# Mutations in a minibinder against a *Paracoccus thiocyanatus* thioredoxin-like domain-containing protein

Target sequence: MYKFCRQSFRLKQLSGPWFAALLVLLAGSWGAAAAELRLLMFEQPGCIYCARWDAEIAPQYPLTDEGKAAPLRRLQFRDPVPPELELDRPVTFTPTFVLLDGNVEAGRLEGYPGEDFFWPLLARLIAGTETAH

Starting binder sequence: DSDEEIEKFREFIENLAAQAREQGLPPDDQLYILETNFEQFLELVDEEDREKVIEAGREELERWAKQMIYEQQQ

Modelled complex:
């Protein structure tokens, strides 16, 4: 539970705290289990960029190496998150893609940046789990 | 070419800013989305271009943030 200030505190944080957050994202790669990777897609009716992902990515996704490694699971944004899933933070935005390693979040893409960026970003998330496998 | 990487980055940030605005996110949440995606985009950028993309990205985020503060005061 946090209140967002309307002041420009976020600008001051651009140089400090997110370097620390970056270092945390790099730290967690020694999981021993062969990953059952899965890509969660949080979506909702009327989401324009969800529809764009469905048009540009979804038809080919299960045919790609990424899609075979991390099969898609769609979740409705307004539904409760399944309690067995361990997400790093709440989902507040659609589409949001969460890469699961088992039931644990290994990374996420918040938003659909277009197909030219989606694939290499997803591939990097998947590669980040491969140091454990 | 660093000019192409900078233009790809501007399109990347503008696209995500539009998505966050269209969903009615509060300005702080929009900024979070932009900052997170900016960090991830930098991992795709070749080392020789990274410094210029970082500078361009900080300029875009500052411009976006100033516009949000201005609109909030209206």
């Amino acid at each position: 539970m946090y209140k967002f200030c309307r002041q420009s505190f976020r600008l001051k944080q651009l140089s400090g705290p997110w370097f620390a957050a970056l270092l945390v994202l790099l730290a967690g790669s020694w999981g021993a289990a062969a990953a059952e990777l899965r890509l969660l897609m949080f979506e909702q009716p009327g989401c324009i960029y969800c529809a764009r992902w469905d048009a540009e990515i979804a038809p080919q996704y299960p045919l790609t190496d990424e899609g075979k490694a991390a099969p898609l699971r769609r979740l409705q944004f307004r539904d409760p998150v399944p309690p067995e899933l361990e997400l790093d933070r709440p989902v507040t935005f659609t589409p949001t893609f969460v890469l699961l390693d088992g039931n644990v979040e290994a990374g996420r893409l918040e938003g659909y940046p277009g197909e030219d960026f989606f694939w290499p970003l997803l591939a990097r998330l998947i590669a980040g789990t491969e140091t454990a496998h | 070419d660093s000019d192409e990487e900078i233009e790809k980055f501007r399109e990347f940030i503008e696209n995500l800013a539009a998505q966050a605005r269209e969903q009615g996110l509060p300005p702080d949440d929009q900024l979070y989305i932009l900052e997170t995606n900016f960090e991830q985009f930098l991992e795709l950028v070749d080392e020789e271009d990274r410094e210029k993309v970082i500078e361009a990205g900080r300029e875009e985020l500052e411009r976006w943030a100033k516009q949000m503060i201005y609109e909030q005061q209206q």

All structures and effects described here are predictions from a model, and none has been checked by experiment.

## Step 1: T36S

T36S leaves predicted affinity essentially unchanged relative to the parent sequence, the best design so far and here the starting binder. T36, in binder helix 2, only grazes target E110, and serine does the same. The lost methyl group appears to contribute little, and the parent keeps T36.

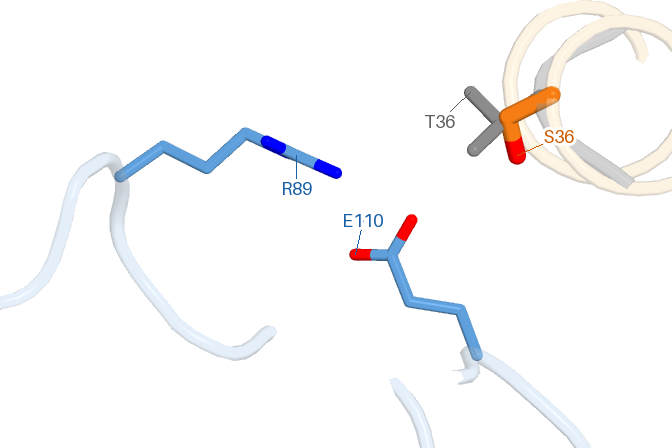
T36S is shown with target R89 and E110, with the old side chain in gray, the new one in orange and target residues in blue. The close-ups each come from a single predicted structure, whose polar contacts are dashed; the description keeps to bonds found in a majority of the models.

## Step 2: F12W

F12W is computed to be unfavorable. In binder helix 1, F12 rests against a hydrophobic patch formed by target P113, F117 and L121. Tryptophan reaches the same residues, so the contacts alone do not explain the decline, although its larger ring may fit the patch less well. F12 is retained.

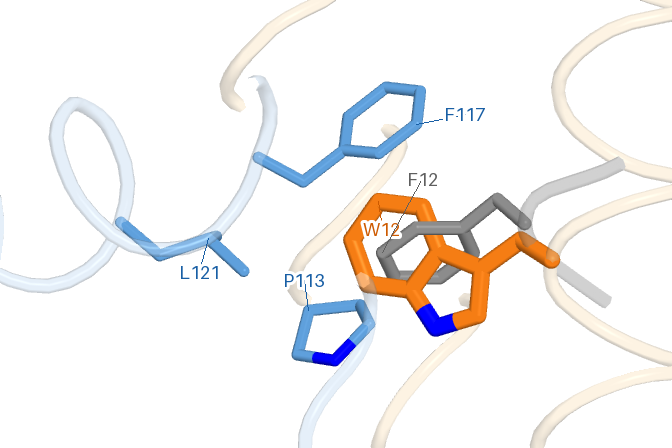
F12W is shown with target P113, F117 and L121.

## Step 3: F41Q

With F41Q, predicted affinity decreases sharply. F41 in binder helix 2 lies against target F117. Glutamine still touches that ring, but a polar amide is probably a poor substitute for an aromatic partner on this nonpolar surface. Binder N15 also loses its hydrogen bond to the backbone of target Y112. The mutation is discarded.

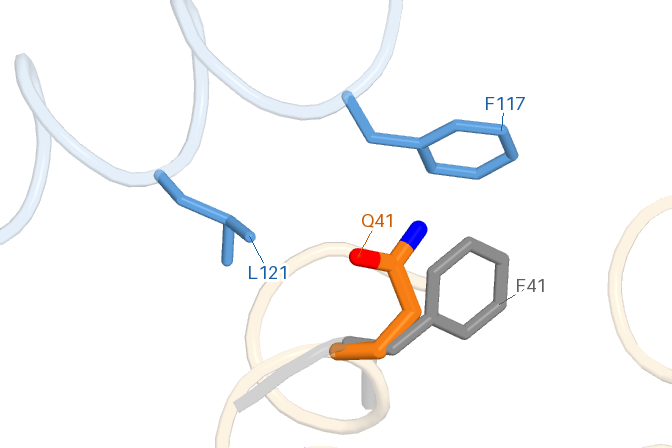
Target F117 and L121 are drawn with the F41Q mutation.

## Step 4: E35K

The E35K variant is about as likely to bind as the parent sequence, by the model. Neither glutamate nor lysine at this helix 2 position makes a persistent contact with the target, which likely explains why reversing the charge matters so little. E35 stays.

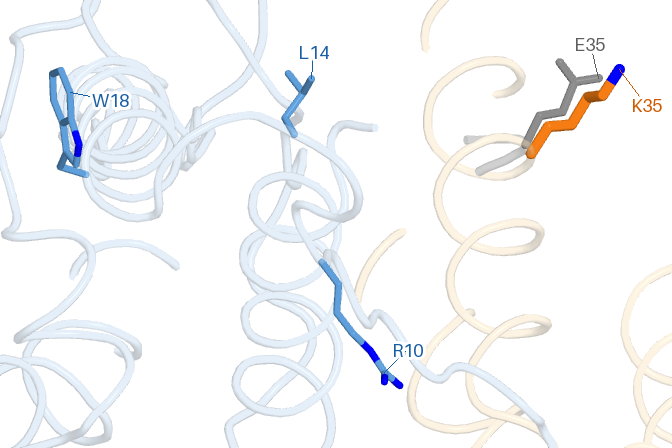
E35K is shown with target R10, L14 and W18.

## Step 5: L44S

L44S is predicted to destabilize the complex strongly. L44, in binder helix 2, sits against P120, L121 and R124 of a target helix, whereas the small, polar serine only brushes R124. Elsewhere, binder L16 gains contact with target P113, and binder N15 loses its bond to the target Y112 backbone. Uncovering the hydrophobic P120 and L121 is the likely main cost, and L44 is kept.

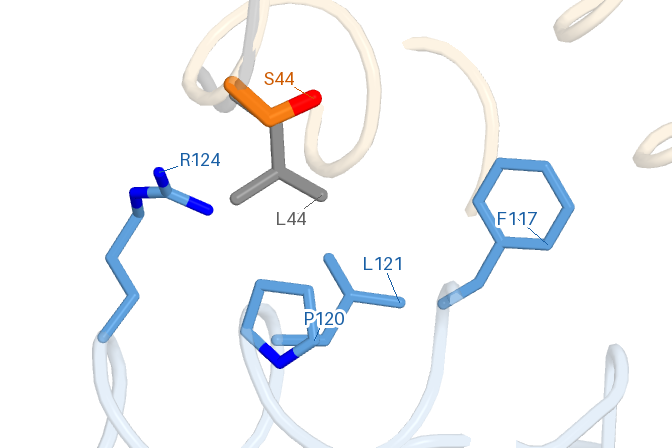
This close-up shows L44S with target F117, P120, L121 and R124.

## Step 6: E43D

E43D is computed to be roughly neutral. E43 in binder helix 2 lies along target R124 and forms a salt bridge with it. The shorter aspartate keeps the contact but loses the bridge, suggesting that this ion pair adds little, as is common where charges are exposed to water. The parent sequence is unchanged.

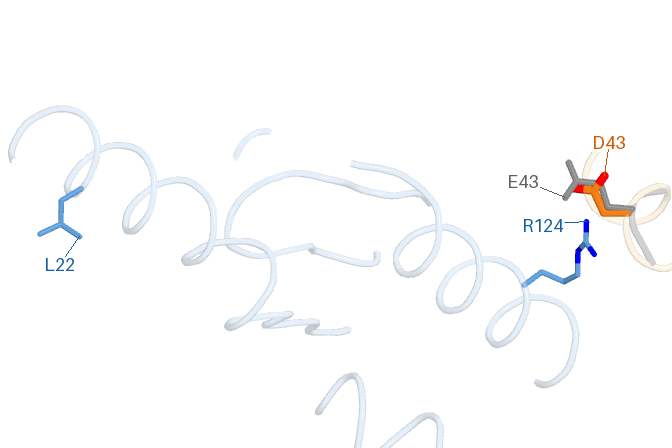
E43D is shown with target L22 and R124.

## Step 7: K8Y

Predicted affinity hardly moves with K8Y. K8 in binder helix 1 leans on target F117, while tyrosine makes only a glancing contact despite its aromatic ring. The bond from binder N15 to the target Y112 backbone disappears here too, so its loss alone is unlikely to account for the large declines in steps 3 and 5. K8 is retained.

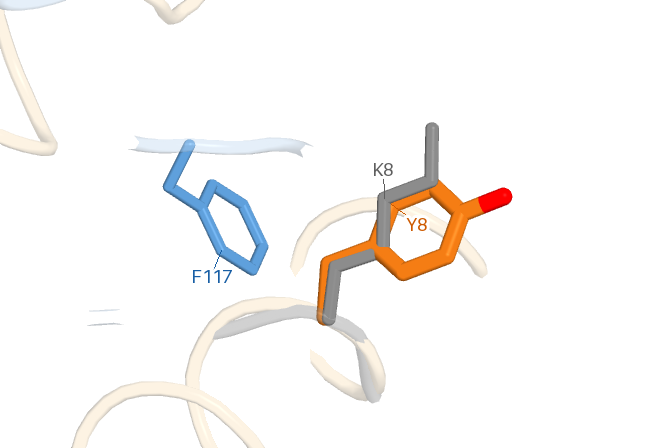
Target F117 is drawn with the K8Y mutation.

## Step 8: L25F

L25F makes the design less likely to bind, by the model. L25, in the loop after binder helix 1, contacts target F93, as does phenylalanine. Binder Q23 no longer nestles against target T94, and the bond between binder N15 and target Y112 is lost, while binder L16 gains contact with target P113. These shifts suggest that the bulkier ring disturbs the fit around the target's F93 loop. The mutation is not adopted.

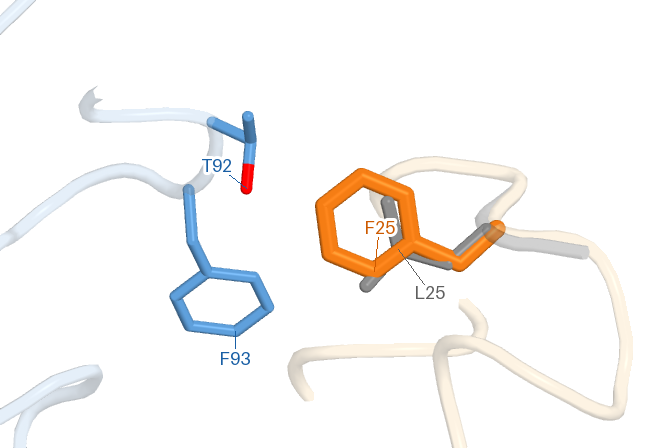
L25F is shown with target T92 and F93, with the old binder superposed on the new pose.

## Step 9: A20I

A20I is predicted neither to stabilize nor to destabilize the complex appreciably. Both alanine and isoleucine at this helix 1 position touch target F93, although binder Q23 loses a hydrogen bond to target T94 in the variant. The site seems to accommodate a larger nonpolar side chain without benefiting from it. A20 remains.

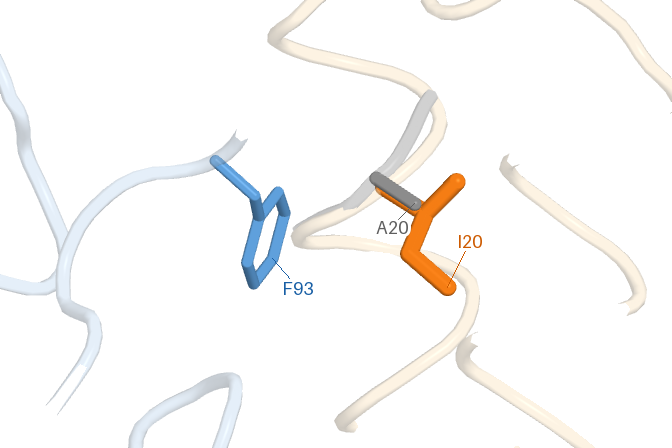
This close-up shows A20I with target F93.

## Step 10: L16A

For L16A, predicted affinity is about that of the parent sequence. L16 in binder helix 1 covers target G111, whereas alanine has no lasting target contact, and binder A20 also loses touch with target F93. In exchange, binder Q19 reaches target G111, binder E22 meets target I48, and binder T36 hydrogen bonds to target E110. These gains may offset the losses. The parent keeps L16.

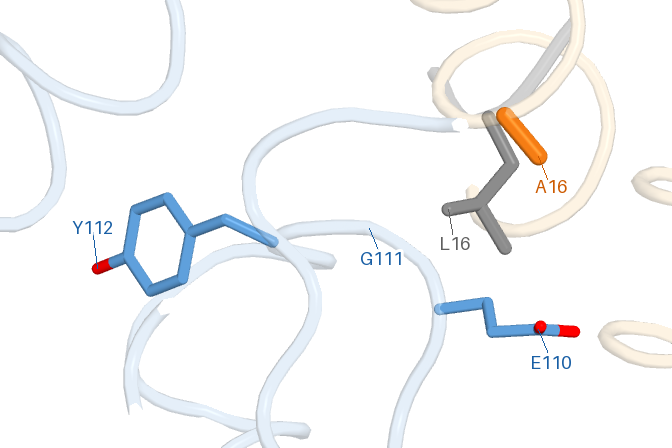
L16A is shown with target E110, G111 and Y112.

## Step 11: A20R

A20R is computed to be unfavorable. Arginine preserves this helix 1 position's contact with target F93 and adds a hydrogen bond to the target E110 backbone, while binder L16 gains contact with target P113. The added contacts do not explain the decline. Since isoleucine is tolerated here, the cost may lie in confining a long, charged side chain beside the aromatic ring. A20 is kept.

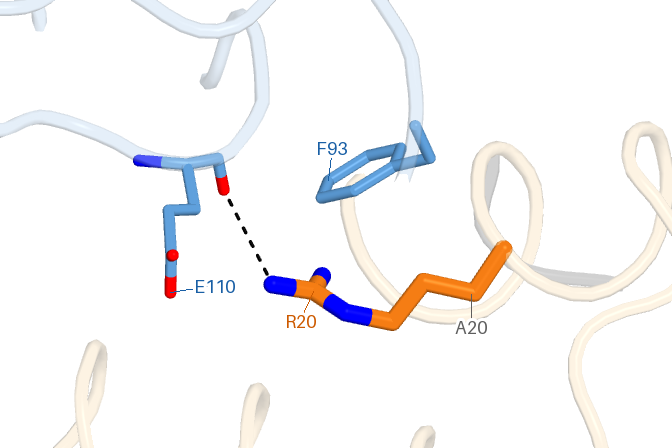
Target F93 and E110 are drawn with the A20R mutation.

## Step 12: N15R

With N15R, predicted affinity increases. N15 in binder helix 1 hydrogen bonds to the backbone of target Y112 and P113. Arginine gives up the Y112 bond but keeps the one to P113, lies against target P113 and F117, and forms a salt bridge with target D116. The backbone of binder E43 also gains a hydrogen bond to target R124.

Arginine plausibly suits this site because its long stem can cover nonpolar surface while its charged tip reaches an adjacent acid. The N15R variant becomes the parent sequence.

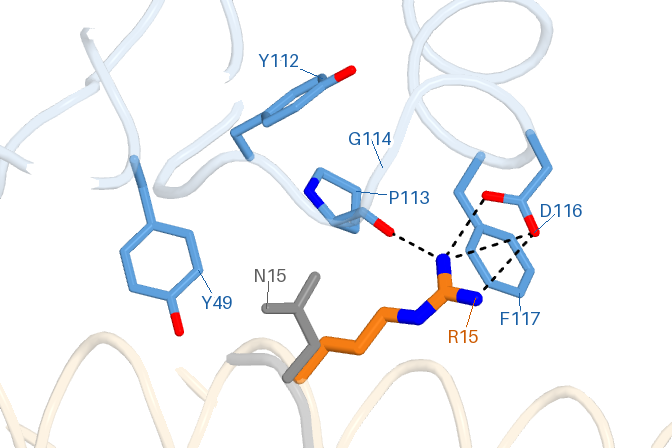
N15R is shown with target Y49, Y112, P113, G114, D116 and F117.

## Step 13: Q40N

Q40N is predicted to stabilize the complex further. Glutamine and asparagine at this helix 2 position both hydrogen bond to the backbone of R108 in a target strand, so the contacts give no clear reason for the gain. The shorter side chain may make the same bond with better geometry or less loss of flexibility. The parent sequence now carries N15R+Q40N.

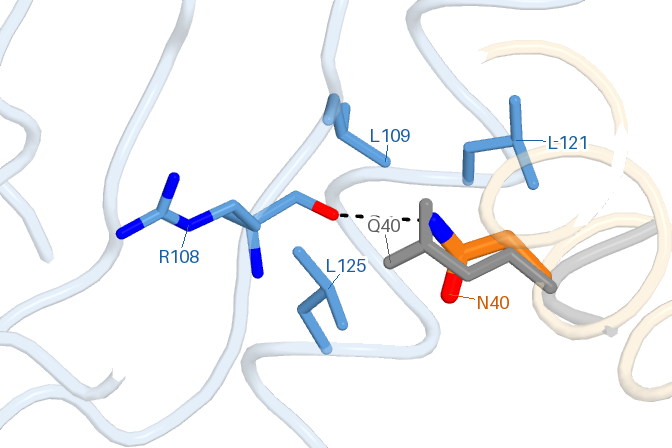
Q40N is shown with target R108, L109, L121 and L125, with the old binder superposed on the new pose.

## Step 14: N37R

The N37R variant is far less likely to bind, by the model. N37 in binder helix 2 hydrogen bonds to the backbone of target E110. Arginine bonds to the target R108 backbone instead, and lies against E110 with a salt bridge to its side chain. A compact amide may fit this strand edge in a way that the much longer arginine cannot, even with a complementary charge nearby. N37 is retained.

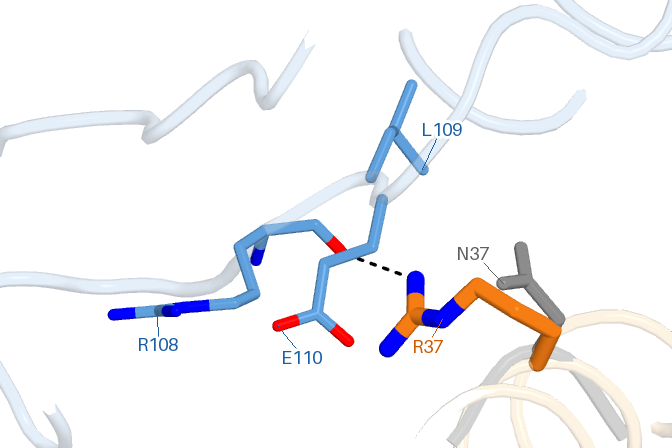
This close-up shows N37R with target R108, L109 and E110.

## Step 15: D1S

D1S has no appreciable effect on predicted affinity. Neither residue engages the target from the binder's N terminus, consistent with a charge that plays little part in the interface. The parent keeps D1.

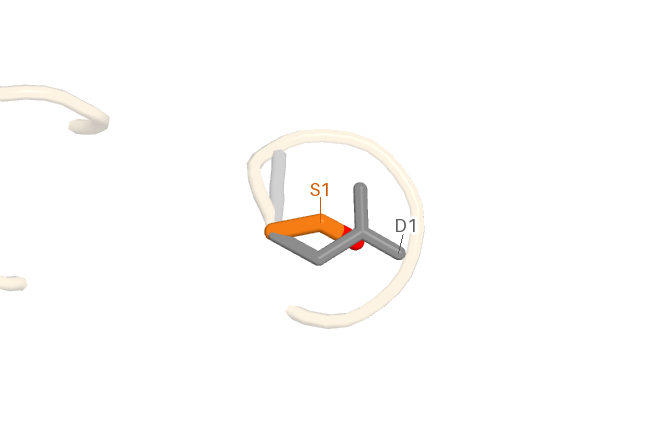
D1S is shown with no target residue close enough to be drawn.

## Step 16: E43G

E43G is computed to be about neutral. Glycine removes this helix 2 position's salt bridge with target R124 and leaves only a faint contact, while the neighboring binder L44 gains contact with R124. Together with E43D, this suggests that the bridge is dispensable. E43 nevertheless stays, as the mutation offers no clear gain.

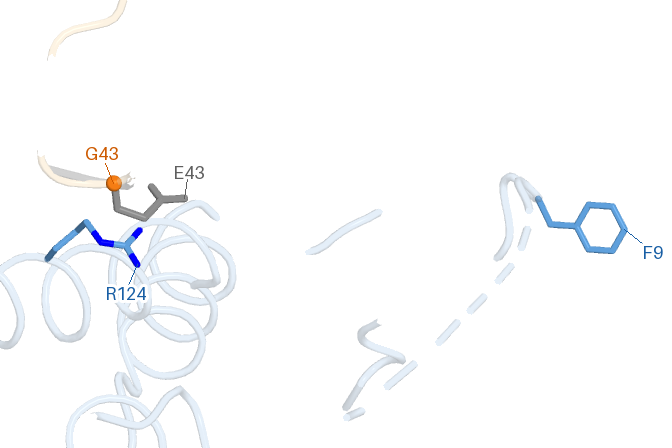
Target F9 and R124 are drawn with the E43G mutation.

## Step 17: R58F

With R58F, the design is about as likely to bind as the parent sequence, by the model. Position 58 is in binder helix 3, where neither arginine nor phenylalanine holds a contact with the target. The added ring appears to have no partner there, and the mutation is not carried forward.

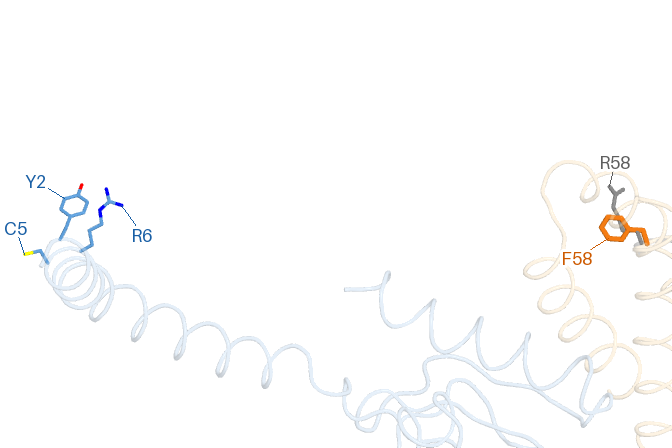
R58F is shown with target Y2, C5 and R6.

## Step 18: A20R

On the N15R+Q40N parent, A20R again decreases predicted affinity. Alanine sits against target F93, but arginine now only skims the ring and lacks the target E110 backbone bond seen in step 11. A decline in both backgrounds supports the inference that a long, charged side chain is ill suited to this helix 1 position. A20 is retained.

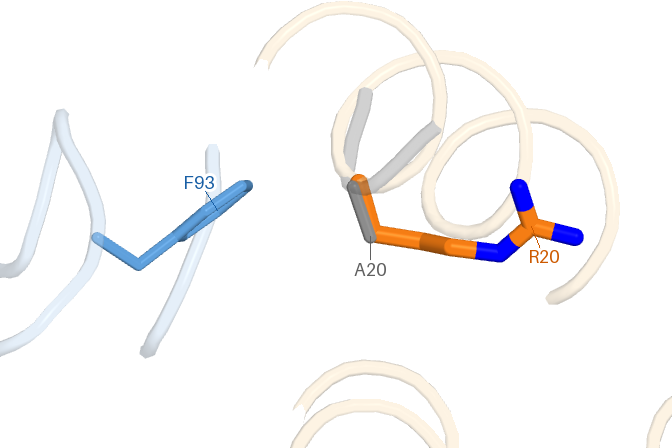
A20R is shown with target F93.

## Final design

The best design carries N15R+Q40N. It is far more likely to bind than the starting sequence, by the model, and its interface is predicted with confidence.

Final binder sequence: DSDEEIEKFREFIERLAAQAREQGLPPDDQLYILETNFENFLELVDEEDREKVIEAGREELERWAKQMIYEQQQ

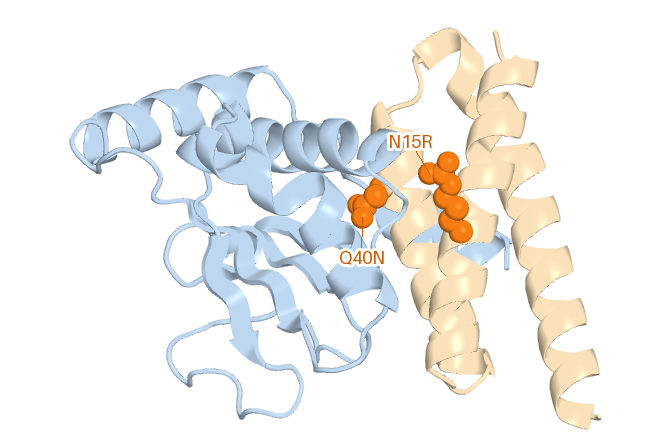
The whole final complex is shown with the target in pale blue, the binder in pale orange and the side chains that differ from the start as orange spheres.

## What the predictions favor for this target

The predictions favor hydrophobic cover over target P113, F117, P120 and L121, supplied by binder F12, F41 and L44. Polar replacements at 41 and 44 are very costly, and phenylalanine is preferred to tryptophan at 12. At the edge of this patch, arginine is favored at binder position 15, where it combines nonpolar contact with a salt bridge to target D116.

Along the target strand, the model prefers short amides that bond to the backbone: binder N37 to target E110 and binder N40 to target R108. Around target F93, it favors modest nonpolar residues, with alanine or isoleucine at binder position 20 and leucine at 25. Arginine at 20 or 37 and phenylalanine at 25 are best avoided. Binder Q19 and Q23 bond to the target backbone at Y112 and T94, binder Y32 engages target R89, and binder I33 contacts target F93 and E110, but no step probes their importance directly.

Binder positions 1, 8, 16, 35, 36, 43 and 58 tolerate the substitutions tried. A salt bridge alone is a poor guide to predicted affinity: the one to target R124 can be removed with little effect, and the one to target E110 accompanies a large decline. The predictions favor a charged residue where its whole side chain appears to fit the surface, as binder R15 does.